# Redesigning a minibinder against a PUL domain

The binder covers a mostly helical surface of a PUL domain-containing protein from Opisthokonta. Along one side runs a largely hydrophobic strip near the target's N-terminus. Beside it lies a stretch rich in aspartate and glutamate, and beyond that a patch of aliphatic and acidic side chains. The 87-residue binder meets this surface with its first three helices.

Target sequence: MRDGNLRAAIILLVSSSFLDESHNNVRVAASSLLFNLSLANRKARKDSKPSLSGDDELELAASVVEAISLEEKSAEALHGMLLALGHLVYGTALDGELPDLLQAVGAEDSILAKKSKFPGEKLVTEVGAELLGKGLRKP

Starting binder sequence: PIYALIGIIKFKGLSVSDKLLERLKNAYEAIVEFAKKLSDEERRKEIHNTTVDYIFALRDAIRAGDVKEIKRVIEEFIKFVEEAINN

Here is the predicted structure of the unmutated complex.
């Protein structure tokens, strides 16, 4: 469904890694594309339209967790990635592949670390707590 | 994207050693830091494009479940990084 957009997000993530922090616009573009893909995938599932295939969905989720782990400065960007993760896990079967993948890539540890780093940022701490308490809960 | 692919290798239970995955991670981090410091924009672009090519080759090998190809791509990427830094 959106493999070309996922490839573009991967290229942007690599590009953002090659730039220093003063070139924030590439990192923001990568994050925006990951968020838009995550939301579009949720809407496709809700509307019974074709959503991302298994490997594409796993890769998108792992990329969003990677973006969460790597974000050290912007609470706004981090909030966007936490929301993206929420969109990916919404309505997902508890015994499906996605919860197991998120455990394998350390999603819970990454969220906990960012809640600790941004303790005064409600957009991070509240969304992070919701994900830890309900969104990522393992059966 | 390297951390994501490492995570997927582990999730799928593919038989790639932790030591080799750590070498992959270190090589990626090294080439990223090397490229950031290059003044030659054309060389930085070539390194970027080659790194992207290796990432997609690794992605394809993972999706195929081809452990031999996964190891080959990782080892070739590490070699590429070492050669690029030495030049």
């Amino acid at each position: 469904m959106r493999d070309g957009n996922l490839r573009a997000a991967i290229i942007l993530l690599v590009s953002s890694s090659f730039l220093d922090e003063s070139h924030n616009n590439v990192r923001v573009a990568a994050s925006s594309l990951l968020f838009n893909l995550s939301l579009a995938n949720r809407k496709a599932r809700k509307d019974s339209k074709p959503s991302l295939s298994g490997d594409d969905e796993l890769e998108l989720a792992a990329s969003v967790v990677e973006a969460i782990s790597l974000e050290e400065k912007s609470a706004e960007a981090l909030h966007g990635m936490l929301l993206a993760l929420g969109h990916l896990v919404y309505g997902t079967a508890l015994d499906g592949e996605l919860p197991d993948l998120l455990q394998a890539v350390g999603a819970e540890d990454s969220i906990l670390a960012k809640k600790s780093k941004f303790p005064g940022e409600k957009l991070v701490t509240e969304v992070g707590a919701e994900l830890l308490g309900k969104g990522l809960r393992k059966p | 994207p390297i951390y994501a692919l490492i995570g997927i290798i582990k999730f799928k239970g593919l038989s790639v050693s932790d030591k080799l995955l750590e070498r992959l991670k270190n090589a990626y981090e090294a080439i990223v830091e090397f490229a950031k410091k290059l003044s030659d924009e054309e060389r930085r672009k070539e390194i970027h494009n080659t790194t992207v090519d290796y990432i997609f080759a690794l992605r394809d090998a993972i999706r195929a479940g081809d452990v031999k190809e996964i190891k080959r791509v990782i080892e070739e990427f590490i070699k590429f990084v070492e050669e690029a830094i030495n030049n």

Every structure and every effect on binding described here is a computer's prediction, not a measurement. Each mutant is made from, and compared with, the best design so far, called the parent. Mutations are always in the binder.

Mutant 1. L5→Y changes a helix 1 residue that only grazes target E59, and F56→L changes a helix 3 residue lying against target R7, I10 and I11. The mutant outperforms the starting design in silico and becomes the parent. Y5 reaches target E59 and hydrogen-bonds to it. The smaller L56 gives up target I10 but keeps R7 and I11, and binder V52 now meets I11 too. The new hydrogen bond, the repacking or both may be responsible.

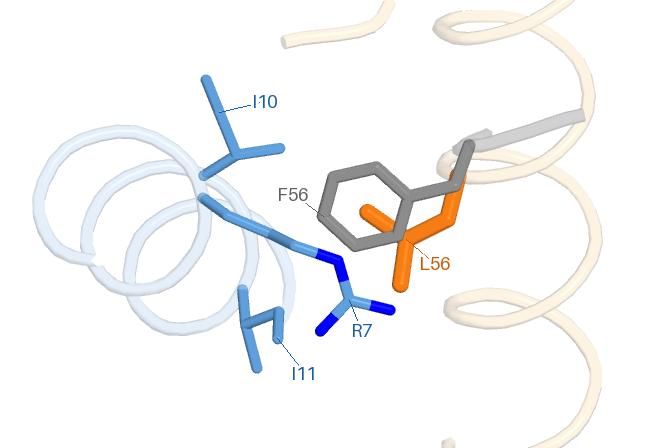
F56→L beside target R7, I10 and I11, with the old side chain in gray, the new one in orange and target residues in blue. Dashes in these pictures mark polar contacts in a single prediction; some don't hold up in repeat predictions, and the text doesn't count them.

Mutant 2. G7→L adds a side chain to helix 1 where glycine hardly reaches target A104 and V105, while K36→L replaces a helix 2 lysine resting on target F18. Computed binding is essentially unchanged, and the parent stays. L7 meets target V105 and L36 touches both F18 and L19, but binder F11 loses target L58. The gains and the loss may cancel.

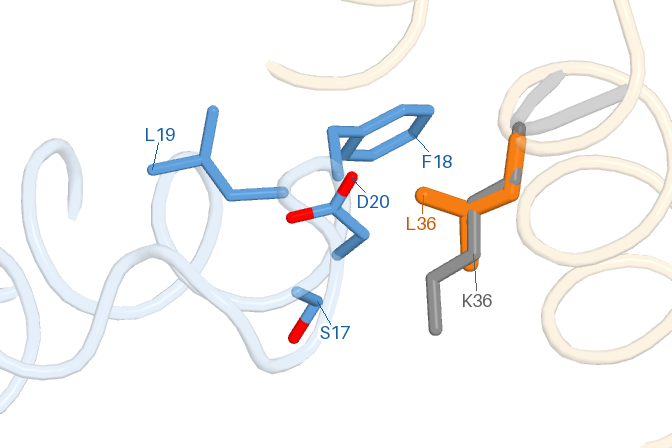
K36→L near target S17, F18, L19 and D20.

Mutant 3. The mutations are Y3→S, Y28→T and R63→K. Y3 lies against target E66, Y28 in helix 2 hydrogen-bonds to target S17, and R63 in helix 3 forms salt bridges with target D3, D56 and E59. By the model, this mutant is less likely to bind. S3 still touches E66, but T28 has no lasting contact and K63 misses E59. Threonine is probably too short to replace tyrosine, and lysine cannot span as many carboxylates as arginine.

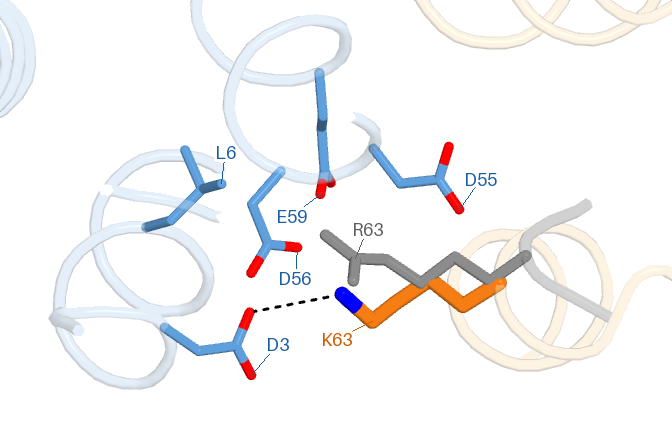
R63→K among target D3, D55, D56 and E59.

Mutant 4. F11→M replaces the helix 1 ring that sits among target L58, E97, D100, L101 and A104. A35→K lengthens a helix 2 residue touching target F18. The mutant scores far below the parent. M11 loses L58 and A104, and although K35 still meets F18, binder K36 no longer does. A flexible methionine may fill the patch less well than a ring, but the added lysine could also be costly.

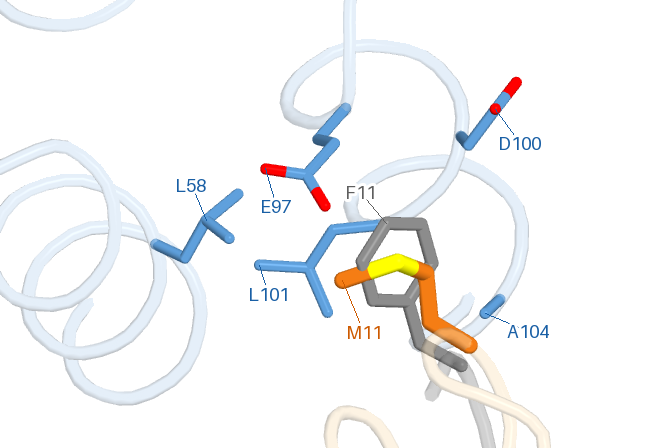
F11→M with target L58, E97, D100, L101 and A104.

Mutant 5. F11→H puts a polar ring in the same patch, and I47→Y changes a helix 3 residue at the fringe of target F18. Computed binding goes down. H11 hydrogen-bonds to target E97 and the backbone of L101, yet loses L58 and A104, while Y47 stays peripheral. The new hydrogen bonds apparently do not repay the lost hydrophobic contact.

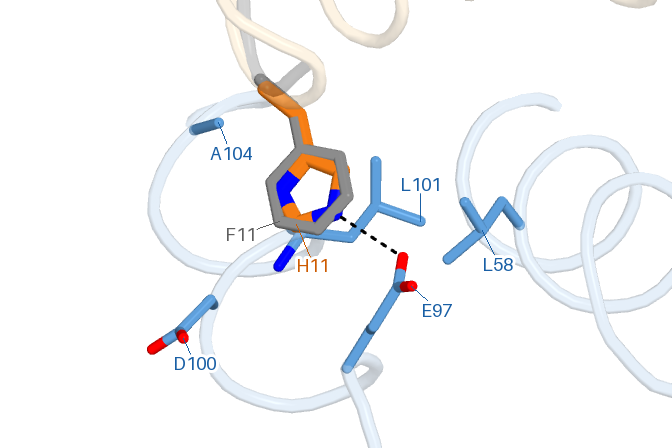
F11→H with target L58, E97, D100, L101 and A104.

Mutant 6. A4→E alters a helix 1 alanine that sits against target A62 and makes a backbone hydrogen bond with E66. F11→K puts a charge in place of the ring near target L101. The mutant underperforms badly in silico, and the model cannot place it reliably on the target. With no contacts to read, one can only suspect that E4 is repelled by nearby glutamates or that K11 suits a partly hydrophobic site poorly.

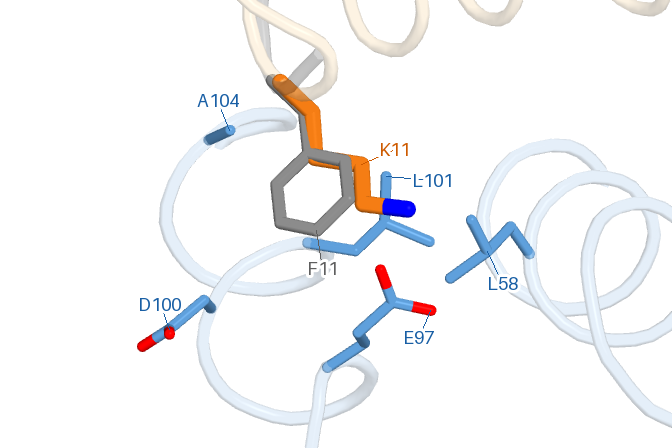
F11→K, overlaid on the parent's pose, near target L58, E97, D100, L101 and A104.

Mutant 7. Y3→F removes the hydroxyl from the tyrosine beside target E66, and K12→L removes the helix 1 charge paired with target D55. The model finds binding much less likely and settles on no dependable arrangement. Leucine cannot form a salt bridge, which is a plausible cause, though the hydroxyl may matter too.

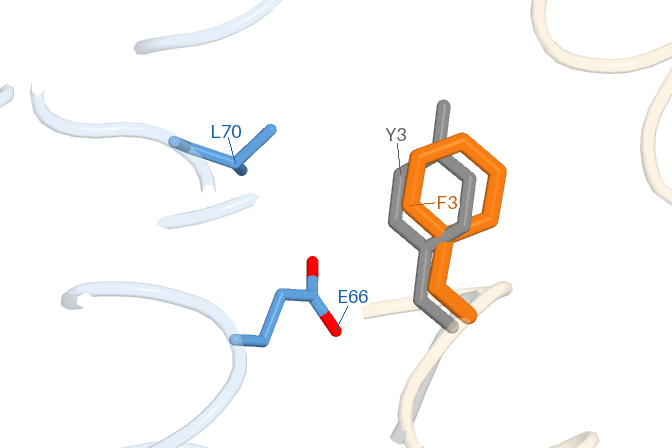
Y3→F, overlaid on the parent's pose, near target E66 and L70.

Mutant 8. P1→A shrinks the N-terminal loop residue that contacts target I10, L13 and V14. R63→I replaces the arginine bridging target D3, D56 and E59. This mutant scores below the parent. A1 leaves the hydrophobic strip and makes a backbone hydrogen bond with target E66, while I63 merely brushes D55. A new salt bridge between binder D60 and target R7 seems too little to offset these losses.

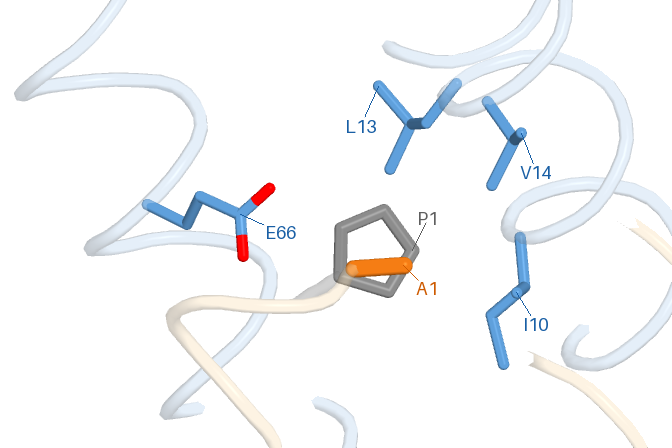
P1→A near target I10, L13, V14 and E66.

Mutant 9. A4→N enlarges the residue facing target A62, and R59→H replaces a helix 3 arginine that pairs with target D3 and E59 but lies close to the like-charged R7. Computed binding falls sharply. N4 gains a hydrogen bond to target S63, but binder Y3 loses E66. H59 hydrogen-bonds to E59 without forming salt bridges. Asparagine may nudge helix 1 out of place, and a mostly neutral histidine probably serves the acidic patch poorly.

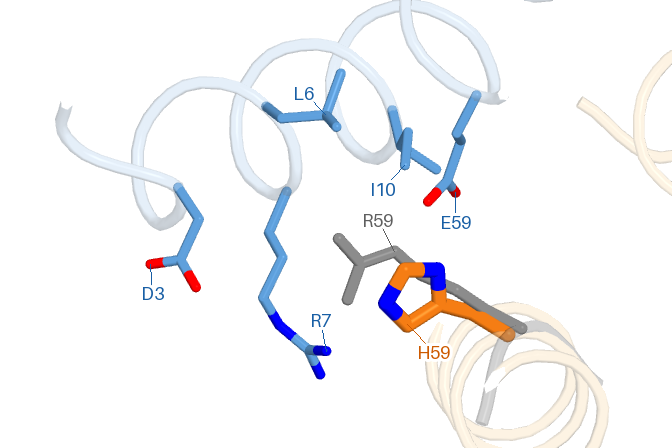
R59→H near target D3, L6, R7, I10 and E59.

Mutant 10. K12→M removes the partner of target D55, and L56→I reshapes the side chain against target R7 and I11. The mutant is far less likely to bind, by the model, which yields no trustworthy complex. Like mutant 7, it lacks the charge at binder position 12, suggesting that this salt bridge matters. Isoleucine, branched close to the backbone, may also fit helix 3 less well.

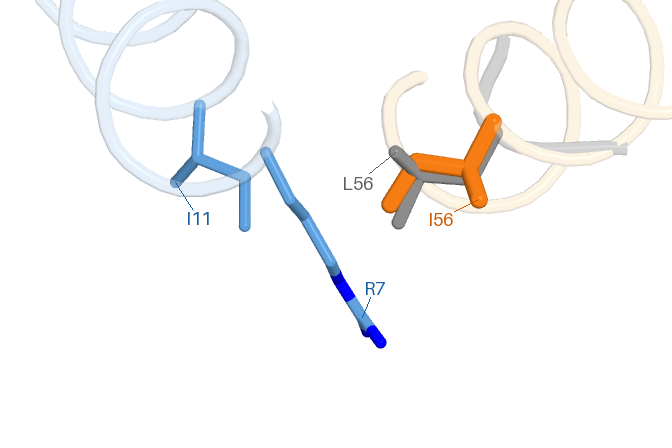
L56→I beside target R7 and I11.

Mutant 11. G7→L, at the edge of target A104 and V105, is now paired with H48→R. H48, in helix 3, touches target S15 and F18 and hydrogen-bonds to S15. Computed binding goes up, and this mutant becomes the parent. L7 contacts both A104 and V105, while R48 stays against S15 and F18 without the hydrogen bond. Leucine plausibly fills a gap and steadies helix 1, but it brought no net gain in mutant 2, so R48 may share the credit.

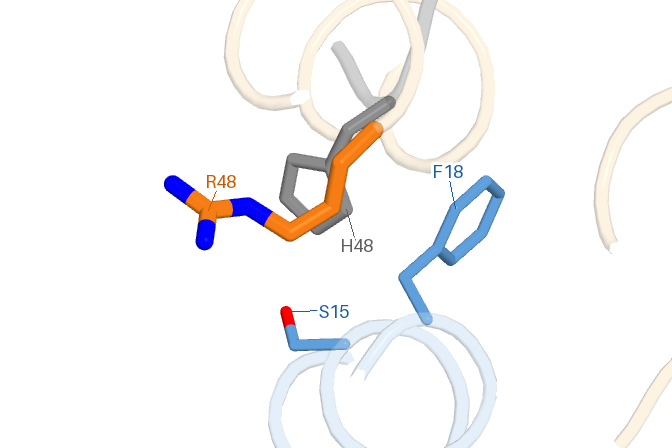
H48→R beside target S15 and F18.

Mutant 12. Helix 1 receives Y5→R, L7→M and F11→R. In the parent, Y5 touches target I10 and hydrogen-bonds to E59, L7 covers A104 and V105, and F11 meets E97, D100 and L101. In silico, the mutant underperforms by a wide margin. R5 and R11 form salt bridges with target E59 and D100 respectively, but R11 loses E97 and L101, and M7 loses A104. Charge pairing seems a poor substitute for hydrophobic coverage here.

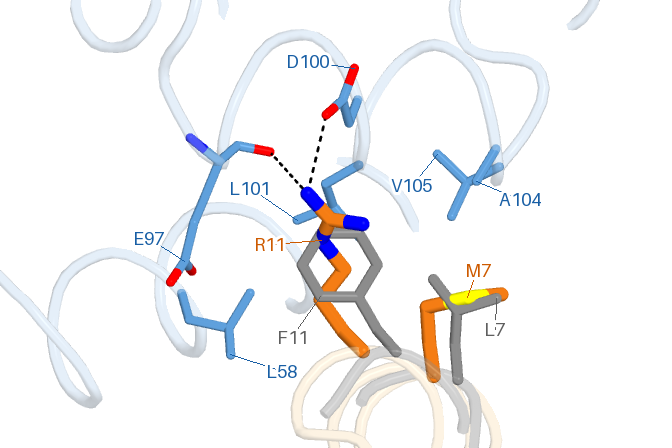
F11→R and L7→M near target D100, L101, A104 and V105.

Mutant 13. R59→F and R63→M replace the helix 3 arginines that together engage target D3, D56 and E59. The mutant scores well below the parent, a large drop. F59 lies against target R2 and E59, and M63 against R2 and D55, but the salt bridges at both positions are gone. Nonpolar side chains probably leave the acidic cluster covered without a balancing charge.

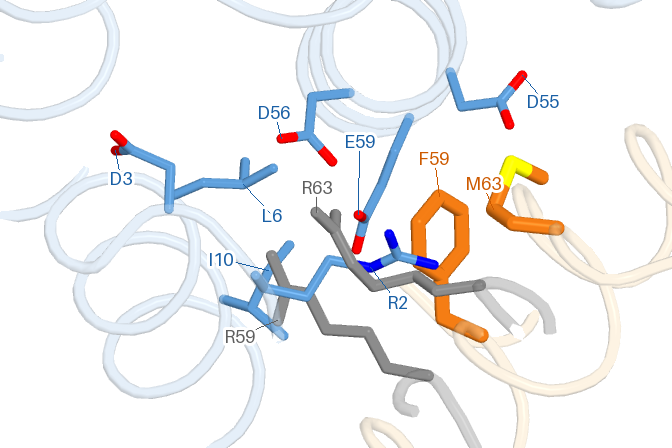
R59→F and R63→M among target R2, D3, D55, D56 and E59.

Mutant 14. A4→S adds a hydroxyl beside target A62 and E66. N49→D in helix 3 and E75→D in helix 4 change residues with no persistent target contact. By the model the mutant is more likely to bind, and it becomes the parent. S4 keeps the alanine's contacts and adds hydrogen bonds to target E66 and the backbone of A62 and S63. Neither aspartate engages the target, so serine is the likeliest contributor, although indirect effects cannot be excluded.

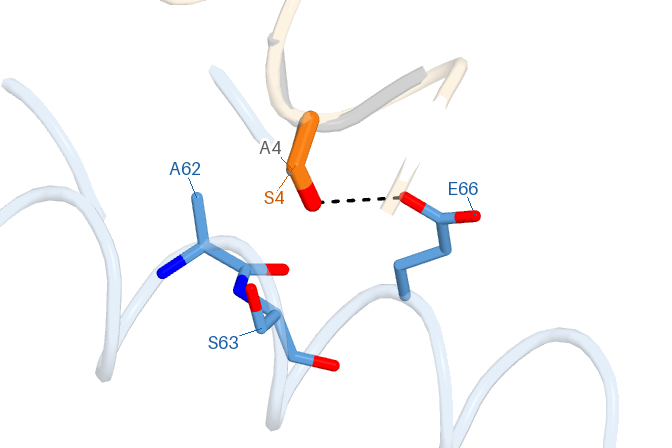
A4→S beside target A62, S63 and E66.

Mutant 15. F11→M replaces the ring now resting on target D100 and L101, and I31→Q changes a helix 2 residue that scarcely reaches target F18. Computed binding drops steeply, and no reliable docked structure emerges. The result echoes mutant 4 and again points toward the loss of phenylalanine, though a polar Q31 might also disturb the binder's fold.

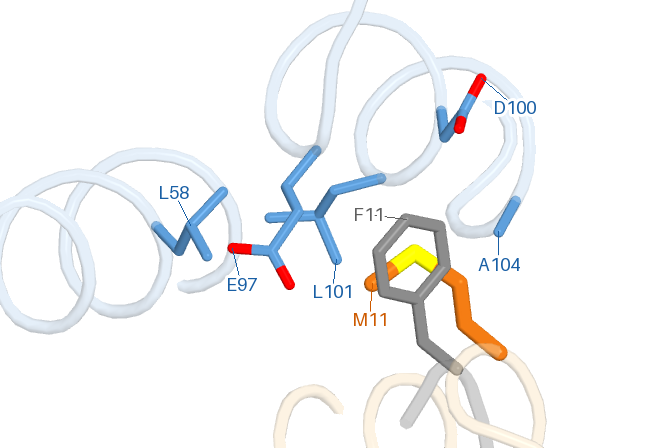
F11→M near target L58, E97, D100, L101 and A104.

Mutant 16. S4→A removes the hydroxyl that bonds to target A62, S63 and E66, and R48→L replaces the arginine against target S15 and F18. The mutant underperforms the parent in silico. L48 keeps those neighbors and adds target V14, but A4 lacks the serine's extra hydrogen bonds and binder L7 slips off A104. This fits a useful role for S4 without separating it from that of R48.

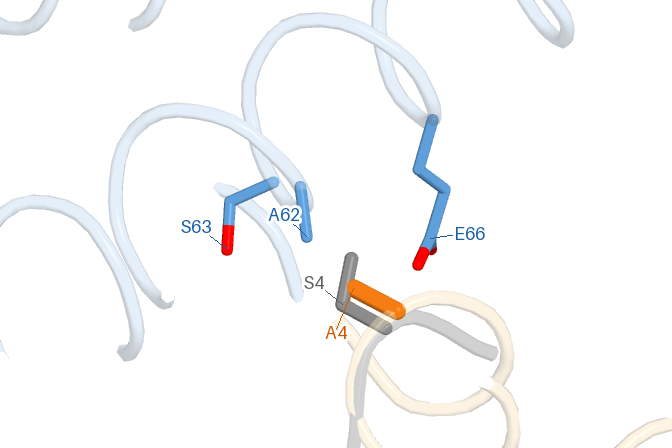
S4→A beside target A62, S63 and E66.

Mutant 17. P1→I replaces the proline on target I10, L13 and V14, and S4→N enlarges the serine next to target A62, S63 and E66. The mutant scores far below the parent. I1 loses I10 while gaining E66, and N4 keeps only A62. Binder Y3 also loses target E66, and binder Y28 its hydrogen bond to S17. Y3 was similarly displaced in mutant 9, suggesting that asparagine is too large for position 4.

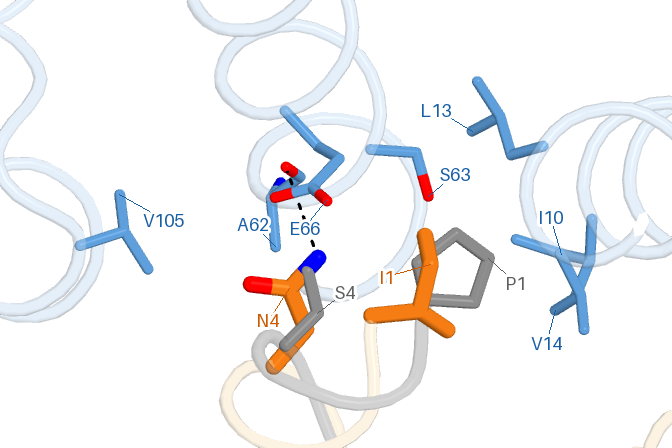
P1→I and S4→N near target I10, L13, V14, A62, S63 and E66.

The best design overall is mutant 14, which carries A4→S, L5→Y, G7→L, H48→R, N49→D, F56→L and E75→D. It far outperforms the starting design in silico, and its interface is predicted with confidence.

Final binder sequence: PIYSYILIIKFKGLSVSDKLLERLKNAYEAIVEFAKKLSDEERRKEIRDTTVDYILALRDAIRAGDVKEIKRVIDEFIKFVEEAINN

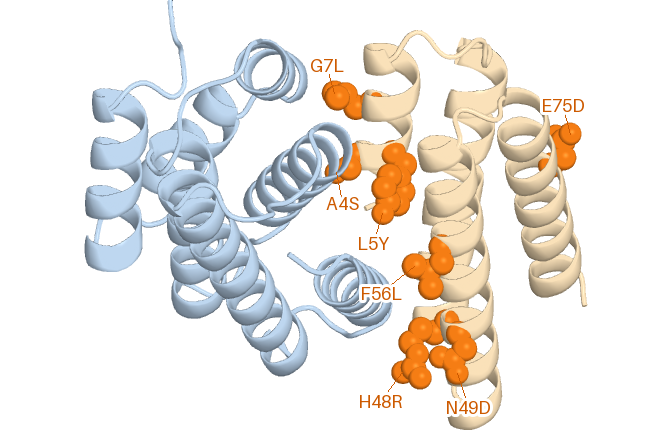
The final complex, with the target in pale blue, the binder in pale orange and side chains that differ from the start as orange spheres.

Because every mutant combines mutations, the preferences at single positions remain inferences. On helix 1, the predictions favor phenylalanine at binder position 11 against target D100 and L101, with leucine at 7 covering target A104 and V105. They favor a small residue at position 4, preferably serine, to hydrogen-bond with target A62, S63 and E66. Tyrosines at binder positions 3 and 5 suit target E66 and E59.

For the acidic stretch, the predictions favor positive charge: binder K12 opposite target D55, and binder R59 and R63 opposite target D3, D56 and E59. Along the hydrophobic strip, they favor binder P1 on target I10, L13 and V14, and binder L56 on target R7 and I11. Binder Y28 hydrogen-bonds to target S17, while binder V32, A35, K36, R48 and T51 surround target F18.

The predictions argue against methionine or a polar or charged residue at binder position 11, asparagine or glutamate at position 4, and loss of charge at 12, 59 or 63. New hydrogen bonds and salt bridges appear to help mainly when the existing hydrophobic contacts and charge pairs are preserved.